Biochemist: The target is a CUB domain of human cubilin: CGESLSGINGSFSYRSPDVGYVHDVNCFWVIKTEMGKVLRITFTFFRLESMDNCPHEFLQVYDGDSSSAFQLGRFCGSSLPHELLSSDNALYFHLYSEHLRNGRGFTVRWETQ

The starting minibinder is: KRKKKKISVKELIEIRLILSKKLLNGEISPSEAYEIIKSILHEYDIKNPEAEKIINEFLDFIEEIYELLKKLQ

Computed backbone of the complex, before any changes:
């Protein structure tokens, strides 16, 4: 699950299954835009498990094109994460869940600056 | 076949009752309750829809308690 995305602007989303649950979810997305430009992302939907430090379910965002890049944040819960800005032309997303219930997911929109 | 034990709906309901009481009286935290449920999911086959519903409802309950406790801080 996950995908590689490119372009000046766009959107992607993830939604958990309608019924039941899924174990051990690890999904990855990368967004790349033009070299020399930066990405601005916003969330229009976000619902993951609410727990301190997001130990069991999170969306982790990295400032680069891999998990080796600087971690911009780890997000969970029912509040929209704040707007994120890359330092270069890529952002990397890791969705992790030990037990993904229904009604979970998020929607990301991106713009190039 | 390989390796998860079976657990009855009755046993899950009993576990939920015990953990609910401990959670409400402060004997365990939401995080501790969650870890116990994760251990059950790792060790037991929860493919029965009724059992799945019990587990998911209890996880939702744990989140509600967590949210309430956060508000009291």
């Amino acid at each position: 699950c996950g995908e590689s995305l490119s372009g000046i602007n766009g959107s992607f989303s993830y939604r958990s299954p309608d019924v039941g649950y899924v174990h051990d979810v690890n999904c990855f997305w990368v967004i790349k835009t033009e070299m020399g430009k930066v990405l601005r992302i916003t969330f229009t939907f976000f619902r993951l498990e609410s727990m301190d430090n997001c130990p069991h379910e999170f969306l982790q965002v990295y400032d680069g094109d891999s998990s080796s890049a600087f971690q911009l944040g780890r997000f969970c819960g029912s509040s929209l994460p704040h707007e994120l800005l890359s330092s270069d032309n890529a952002l990397y997303f890791h969705l992790y869940s030990e037990h993904l219930r229904n009604g979970r997911g998020f929607t990301v929109r991106w713009e190039t600056q | 076949k390989r390796k998860k034990k079976k657990i009855s709906v009755k046993e899950l309901i009993e576990i939920r009752l015990i953990l609910s009481k401990k959670l409400l009286n402060g004997e365990i935290s939401p995080s501790e309750a969650y870890e116990i449920i994760k251990s059950i999911l790792h060790e037991y086959d929860i493919k029965n829809p009724e059992a799945e519903k019990i587990i998911n409802e209890f996880l939702d309950f744990i989140e509600e308690i967590y949210e309430l406790l956060k508000k009291l801080q």

Structural biologist: Every structure and ranking we discuss is a computed prediction, not a laboratory measurement.

Biochemist: What does Glu67Gln do, in the binder's third helix?

Structural biologist: It ranks about the same as the starting design, which remains our reference, the best design so far. The starting binder cannot be placed reliably on the target. In the mutant, Gln67 rests against target Ser50 and hydrogen-bonds to its backbone, but that brings no advantage.

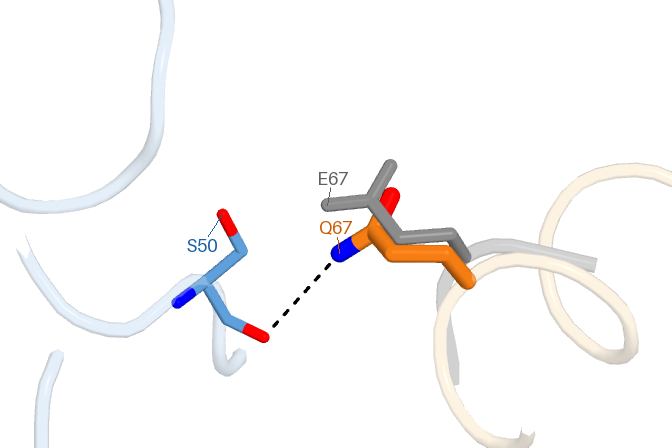
Glu67Gln is shown with target Ser50, the old side chain in gray, the new one in orange and the target residue in blue. In every panel, a dashed line is a polar contact in that particular model; only those that persist from model to model count as bonds in the text.

Biochemist: And Glu35Lys, in the second helix?

Structural biologist: The ranking is essentially unchanged, so Glu35 stays. With either charge here, the binder has no dependable position on the target, leaving no contacts to interpret.

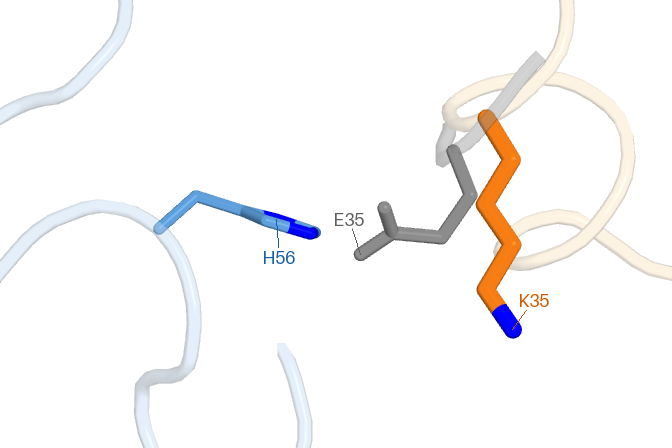
Glu35Lys is shown with target His56.

Biochemist: What about its neighbor, Tyr34Arg?

Structural biologist: That ranks far higher and becomes the reference. The binder now has a defined position, with Arg34 lying against target Glu49 and His56 and forming a salt bridge to Glu49. Either the positive charge or the exchange of a rigid ring for a flexible chain could be responsible.

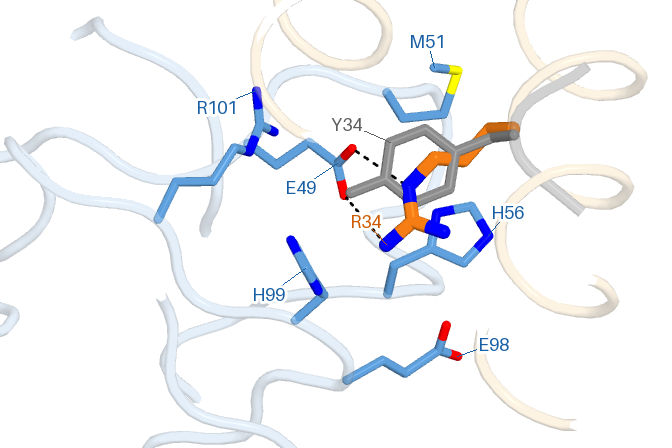
Tyr34Arg is shown with target Glu49, Met51, His56, Glu98, His99 and Arg101.

Biochemist: How does Leu59Trp fare, in the third helix?

Structural biologist: It ranks level with the reference, and Leu59 is kept. Leucine sits against target His99 and Arg101, whereas tryptophan meets Tyr21, Glu49 and Arg101, with a hydrogen bond to Glu49. Binder Leu41 and Glu52 gain contacts around target Tyr21, but others disappear, including the salt bridge from binder Glu63 to target Arg104. The gains and losses may cancel.

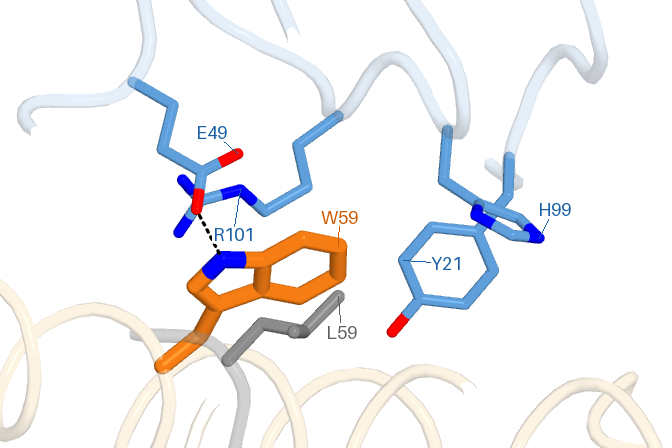
Leu59Trp is shown with target Tyr21, Glu49, His99 and Arg101.

Biochemist: Back in the second helix, what happens with Arg34Met?

Structural biologist: This mutant ranks higher and takes over as the reference. Met34 gives up the salt bridge and nestles against target Glu49 and Met51. Meanwhile, binder Lys38 switches its own salt bridge from target Glu98 to Glu49. So position 34 needs no positive charge. Arginine and methionine both have flexible, unbranched chains, which may fit here better than tyrosine's ring.

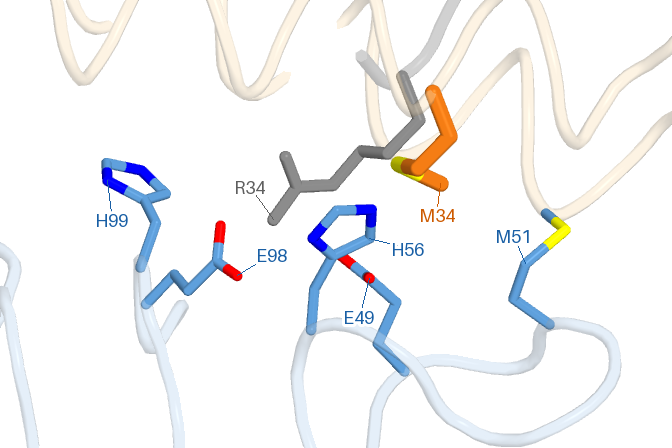
Arg34Met is shown with target Glu49, Met51, His56, Glu98 and His99.

Biochemist: And Asn56Tyr, in the third helix?

Structural biologist: It ranks lower, so Asn56 stays. Asparagine hydrogen-bonds to target His99 and touches Arg101. Tyrosine touches both and reaches Tyr21, but loses the hydrogen bond. Binder Lys38 also ends up near target Arg101, positive beside positive. The extra packing apparently fails to repay those costs.

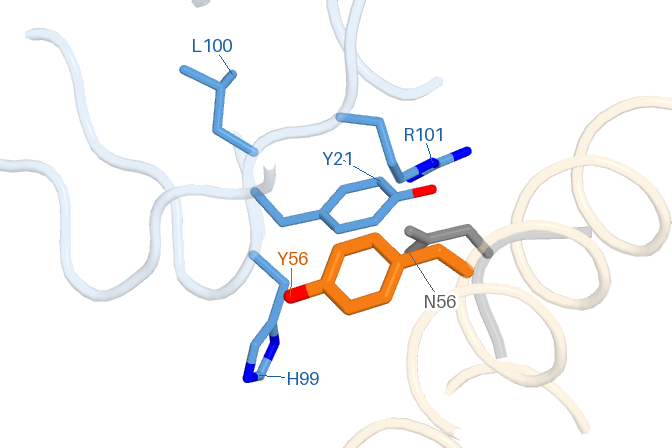
Asn56Tyr is shown with target Tyr21, His99, Leu100 and Arg101.

Biochemist: What does Glu35Tyr do?

Structural biologist: It makes no real difference to the ranking and is not kept. Glu35 hydrogen-bonds to target His56, while tyrosine only grazes that residue, which suggests the bond contributes little.

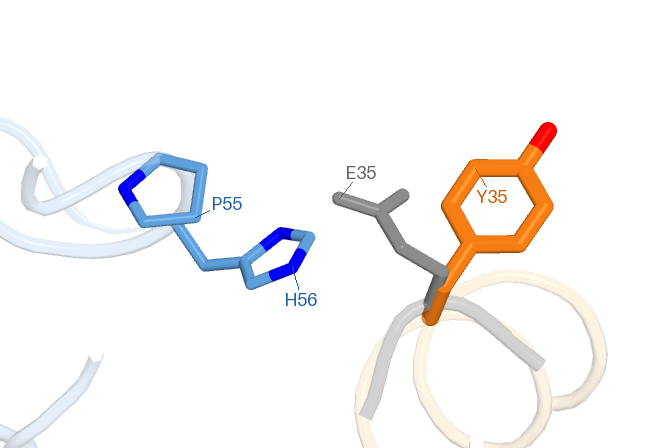
Glu35Tyr is shown with target Pro55 and His56.

Biochemist: How about Glu63Ser, in the third helix?

Structural biologist: That ranks far lower, and the reference stands. Glu63 forms salt bridges with target Arg47, Arg101 and Arg104, lies against Glu49 and hydrogen-bonds to the backbone of Ser50. With serine, the whole binder's placement becomes uncertain. A short, neutral side chain presumably cannot anchor it to that cluster of positive charges.

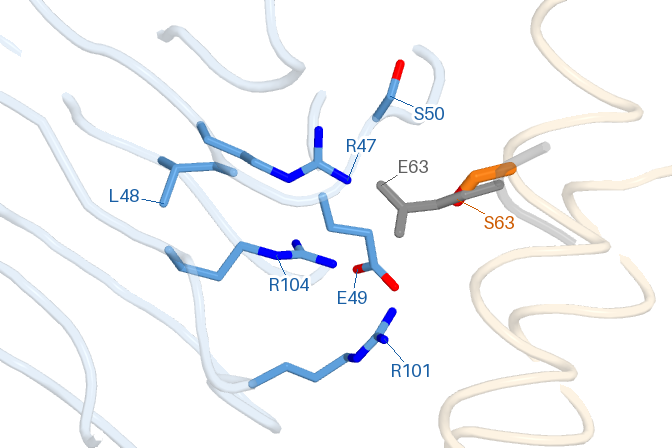
Glu63Ser is shown with target Arg47, Leu48, Glu49, Ser50, Arg101 and Arg104.

Biochemist: And Glu52Arg, earlier in that helix?

Structural biologist: It ranks about the same, so Glu52 remains. Glutamate leans on target Tyr21, and arginine keeps that contact while adding hydrogen bonds to the tyrosine's side chain and backbone. Binder Asn56 also gains one to the backbone of target Gly20. The contacts don't explain why these additions bring no benefit.

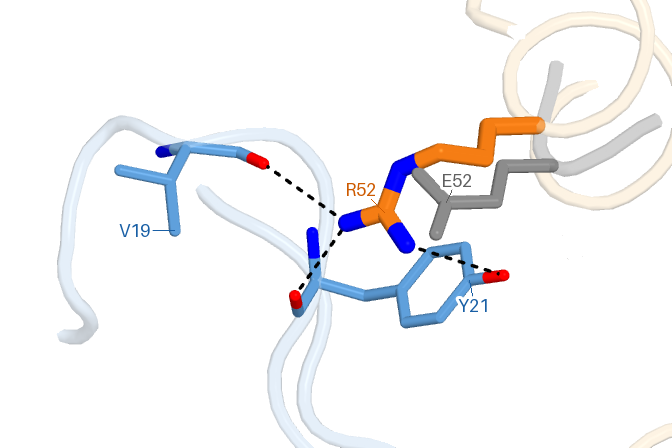
Glu52Arg is shown with target Val19 and Tyr21.

Biochemist: What comes of Glu67Asn?

Structural biologist: The ranking holds steady, and so does the reference. Glu67 touches target Ser50 and hydrogen-bonds to it. The shorter asparagine scarcely reaches that serine, at no evident cost.

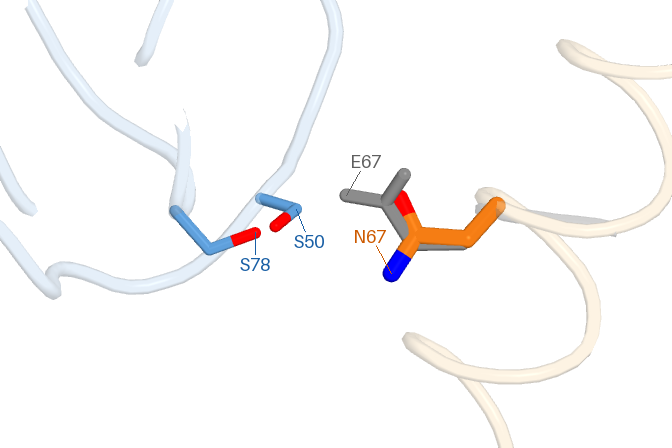
Glu67Asn is shown with target Ser50 and Ser78.

Biochemist: And Glu67Thr?

Structural biologist: That also ranks alongside the reference and is set aside. Threonine has no consistent contact with the target, so the link from binder Glu67 to target Ser50 looks dispensable.

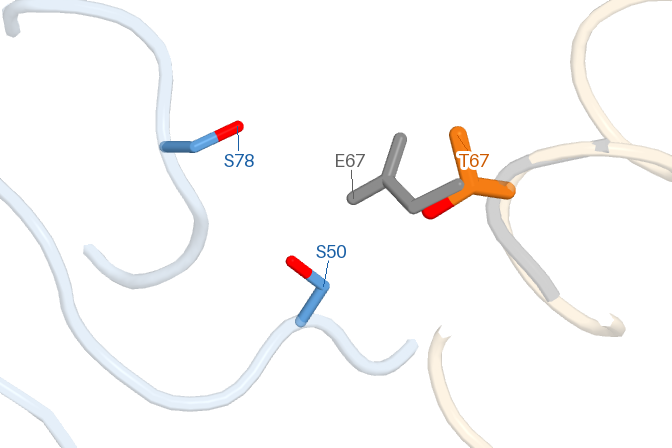
Glu67Thr is shown with target Ser50 and Ser78.

Biochemist: What about Leu41Thr/Glu52Asp/Asp60Asn/Glu67Ser, across the second and third helices?

Structural biologist: This mutant ranks far lower, and none of its swaps is kept. In the reference, Leu41 touches target His99, Glu52 touches target Tyr21, Glu67 bonds to target Ser50, and Asp60 forms salt bridges with target Arg101 and Arg104. The mutant has no reliable docking position. Neutralizing Asp60 is a plausible cause, since positions 52 and 67 tolerate other swaps, but its effect cannot be separated from the rest.

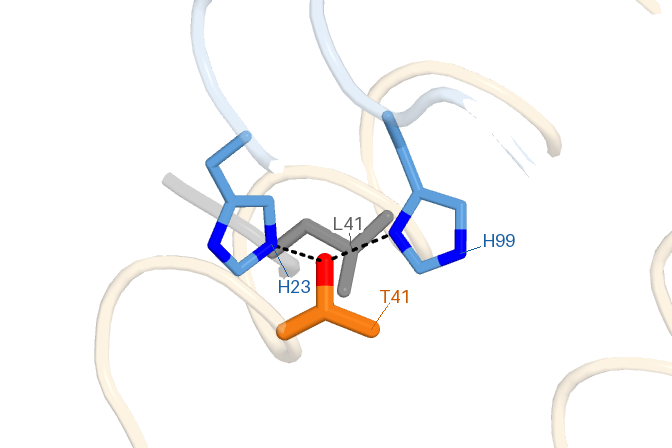
The Leu41Thr swap is shown with target His23 and His99.

Biochemist: And Glu35Tyr/Glu52Lys/Leu59Met/Glu63Asp?

Structural biologist: It too ranks far lower, leaving the reference as it is. Tyr35 loses the hydrogen bond to target His56, while Lys52 still touches target Tyr21. Met59 stays against target Arg101 and adds a hydrogen bond to it through its own backbone. Asp63 keeps the salt bridges to target Arg101 and Arg104 but not Arg47. Elsewhere, binder Asn56 loses its hold on target His99 and Arg101. These losses may add up, but no single swap can be blamed.

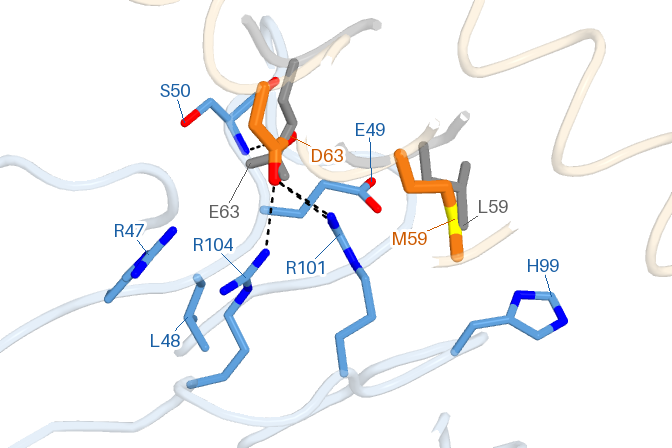
Glu63Asp and Leu59Met are shown with target Arg47, Leu48, Glu49, Ser50, His99, Arg101 and Arg104.

Biochemist: What does Leu41Glu do?

Structural biologist: It ranks lower, so Leu41 stays. Leucine simply rests on target His99, whereas glutamate touches and hydrogen-bonds to both His23 and His99. Binder Asn56, however, loses contact with target Arg101. Stripping water from a charged group may also cost more than the new bonds return.

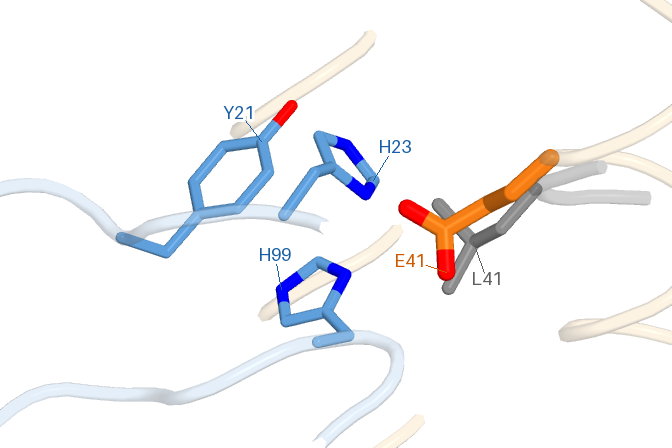
Leu41Glu is shown with target Tyr21, His23 and His99.

Biochemist: How does Leu59Gln compare?

Structural biologist: It ranks higher and is the new reference. Leucine sits against target Arg101, while glutamine only brushes Glu49 and Arg101. Binder Lys4 gains a hydrogen bond to target His23, and binder Pro30 and Met34 gain contacts with target Met51 and His56, respectively. Yet binder Asp60 and Glu63 lose their respective salt bridges to target Arg104 and Arg101, and binder Asn56 loses its bond to target His99. That mixed picture doesn't readily explain the gain.

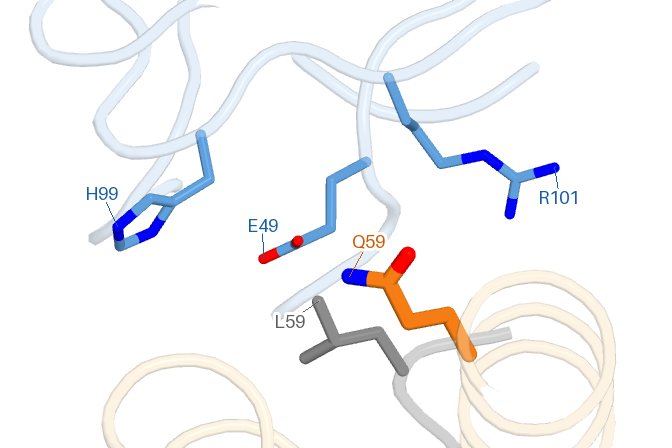
Leu59Gln is shown with target Glu49, His99 and Arg101.

Biochemist: What about Ser31Asp/Lys38His/Gln59Met/Glu63Asp?

Structural biologist: The combination ranks higher, and all four swaps pass into the reference. In the second helix, Ser31 hardly reaches target Met51, whereas Asp31 lies against Met51 and Asp52 and hydrogen-bonds to the Asp52 backbone, despite their like charges. His38 replaces lysine's salt bridge to target Glu49 with a hydrogen bond and still touches His56.

In the third helix, Met59 makes fuller contact than glutamine, meeting target His99 and Arg101 and bonding to Arg101 through its own backbone. Asp63 pairs with target Arg101 and Arg104, where glutamate pairs with Arg47 and Arg104. Binder Asn56 and Asp60 recover their bonds to target His99 and Arg104. No swap earns the credit alone. Met59 and Asp63 also appear in the earlier combination that ranks far lower, so their value probably depends on the surrounding sequence.

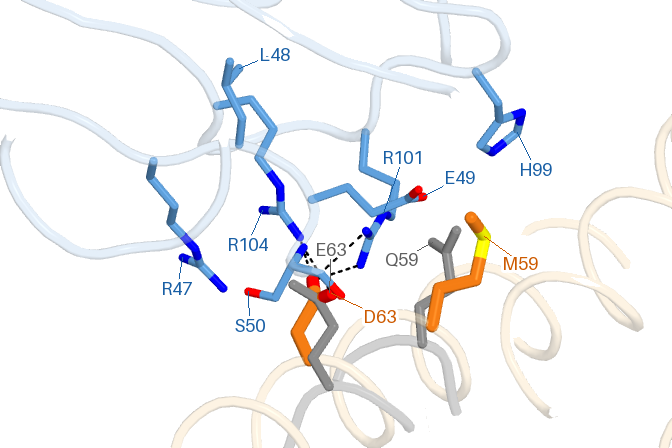
Glu63Asp and Gln59Met are shown with target Arg47, Leu48, Glu49, Ser50, His99, Arg101 and Arg104.

Biochemist: What does Glu52Arg do in this background?

Structural biologist: It ranks level again and is not carried forward. Glu52 rests on target Tyr21, while arginine here only skims Gly20 and Tyr21. The sign of the charge at this position seems to matter little.

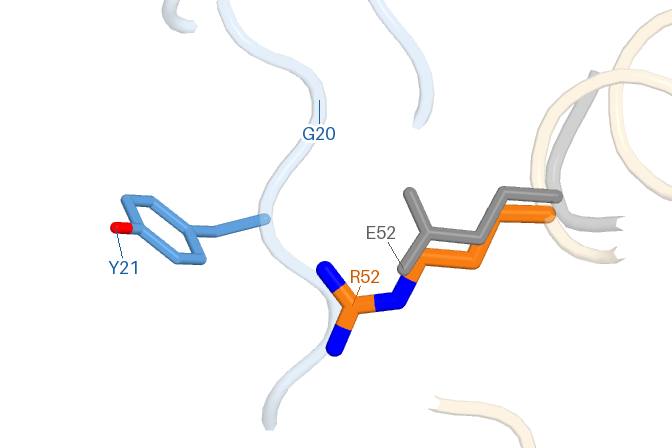
Glu52Arg is shown with target Gly20 and Tyr21.

Biochemist: And Leu41Phe/Glu52Ile/Met59Gln/Asp60Ser?

Structural biologist: That ranks far lower, so the reference stands. The swaps replace the side chains resting on target Tyr21, His99 and Arg101, and remove the Asp60 charge that pairs with target Arg101 and Arg104. The binder no longer settles into a trustworthy position. Both mutants that neutralize Asp60 behave this way, which points to that charge, although each carries other swaps.

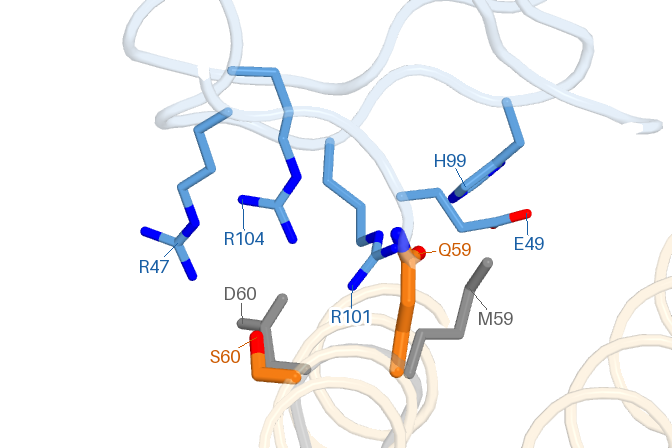
Met59Gln and Asp60Ser, with the mutant laid onto the reference's pose, are shown with target Arg47, Glu49, His99, Arg101 and Arg104.

Biochemist: Which design comes out best overall?

Structural biologist: The one carrying Ser31Asp/Tyr34Met/Lys38His/Leu59Met/Glu63Asp relative to the start. It ranks far higher than the starting design, and its interface is predicted with confidence.

Its sequence is: KRKKKKISVKELIEIRLILSKKLLNGEISPDEAMEIIHSILHEYDIKNPEAEKIINEFMDFIDEIYELLKKLQ

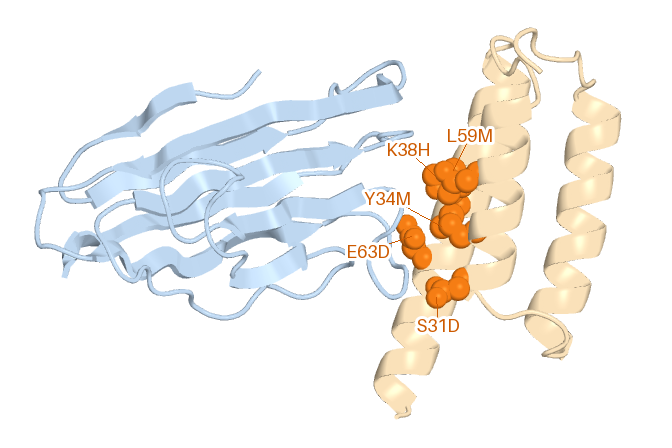
The whole final complex is shown with the target in pale blue, the binder in pale orange and the side chains that differ from the start as orange spheres.

Biochemist: So what does this target want from a binder?

Structural biologist: The predictions favor two helices laid across a site made mostly of loops, with acidic side chains at binder positions 60 and 63 facing target Arg101 and Arg104. The evidence is direct for position 63, where glutamate or aspartate can serve depending on context, and circumstantial for Asp60.

At binder position 34, they favor a flexible chain by target Glu49 and Met51, with methionine ahead of arginine and tyrosine far behind. Beside it, lysine or histidine at 38 gives target Glu49 a polar partner. Around target His99, they prefer nonpolar leucine to glutamate at binder position 41, and a small, hydrogen-bonding asparagine to tyrosine at 56. Binder Asp31 and Tyr66 meet target Met51 and Asp52, though neither is tested alone.

Binder position 59 accepts varied side chains, with glutamine ahead of leucine as a single swap and methionine in the best combination. Positions 35, 52 and 67 tolerate the single swaps tried. The predictions argue against tyrosine at 34 or 56, glutamate at 41 and, above all, removing the negative charge that faces the target's arginines.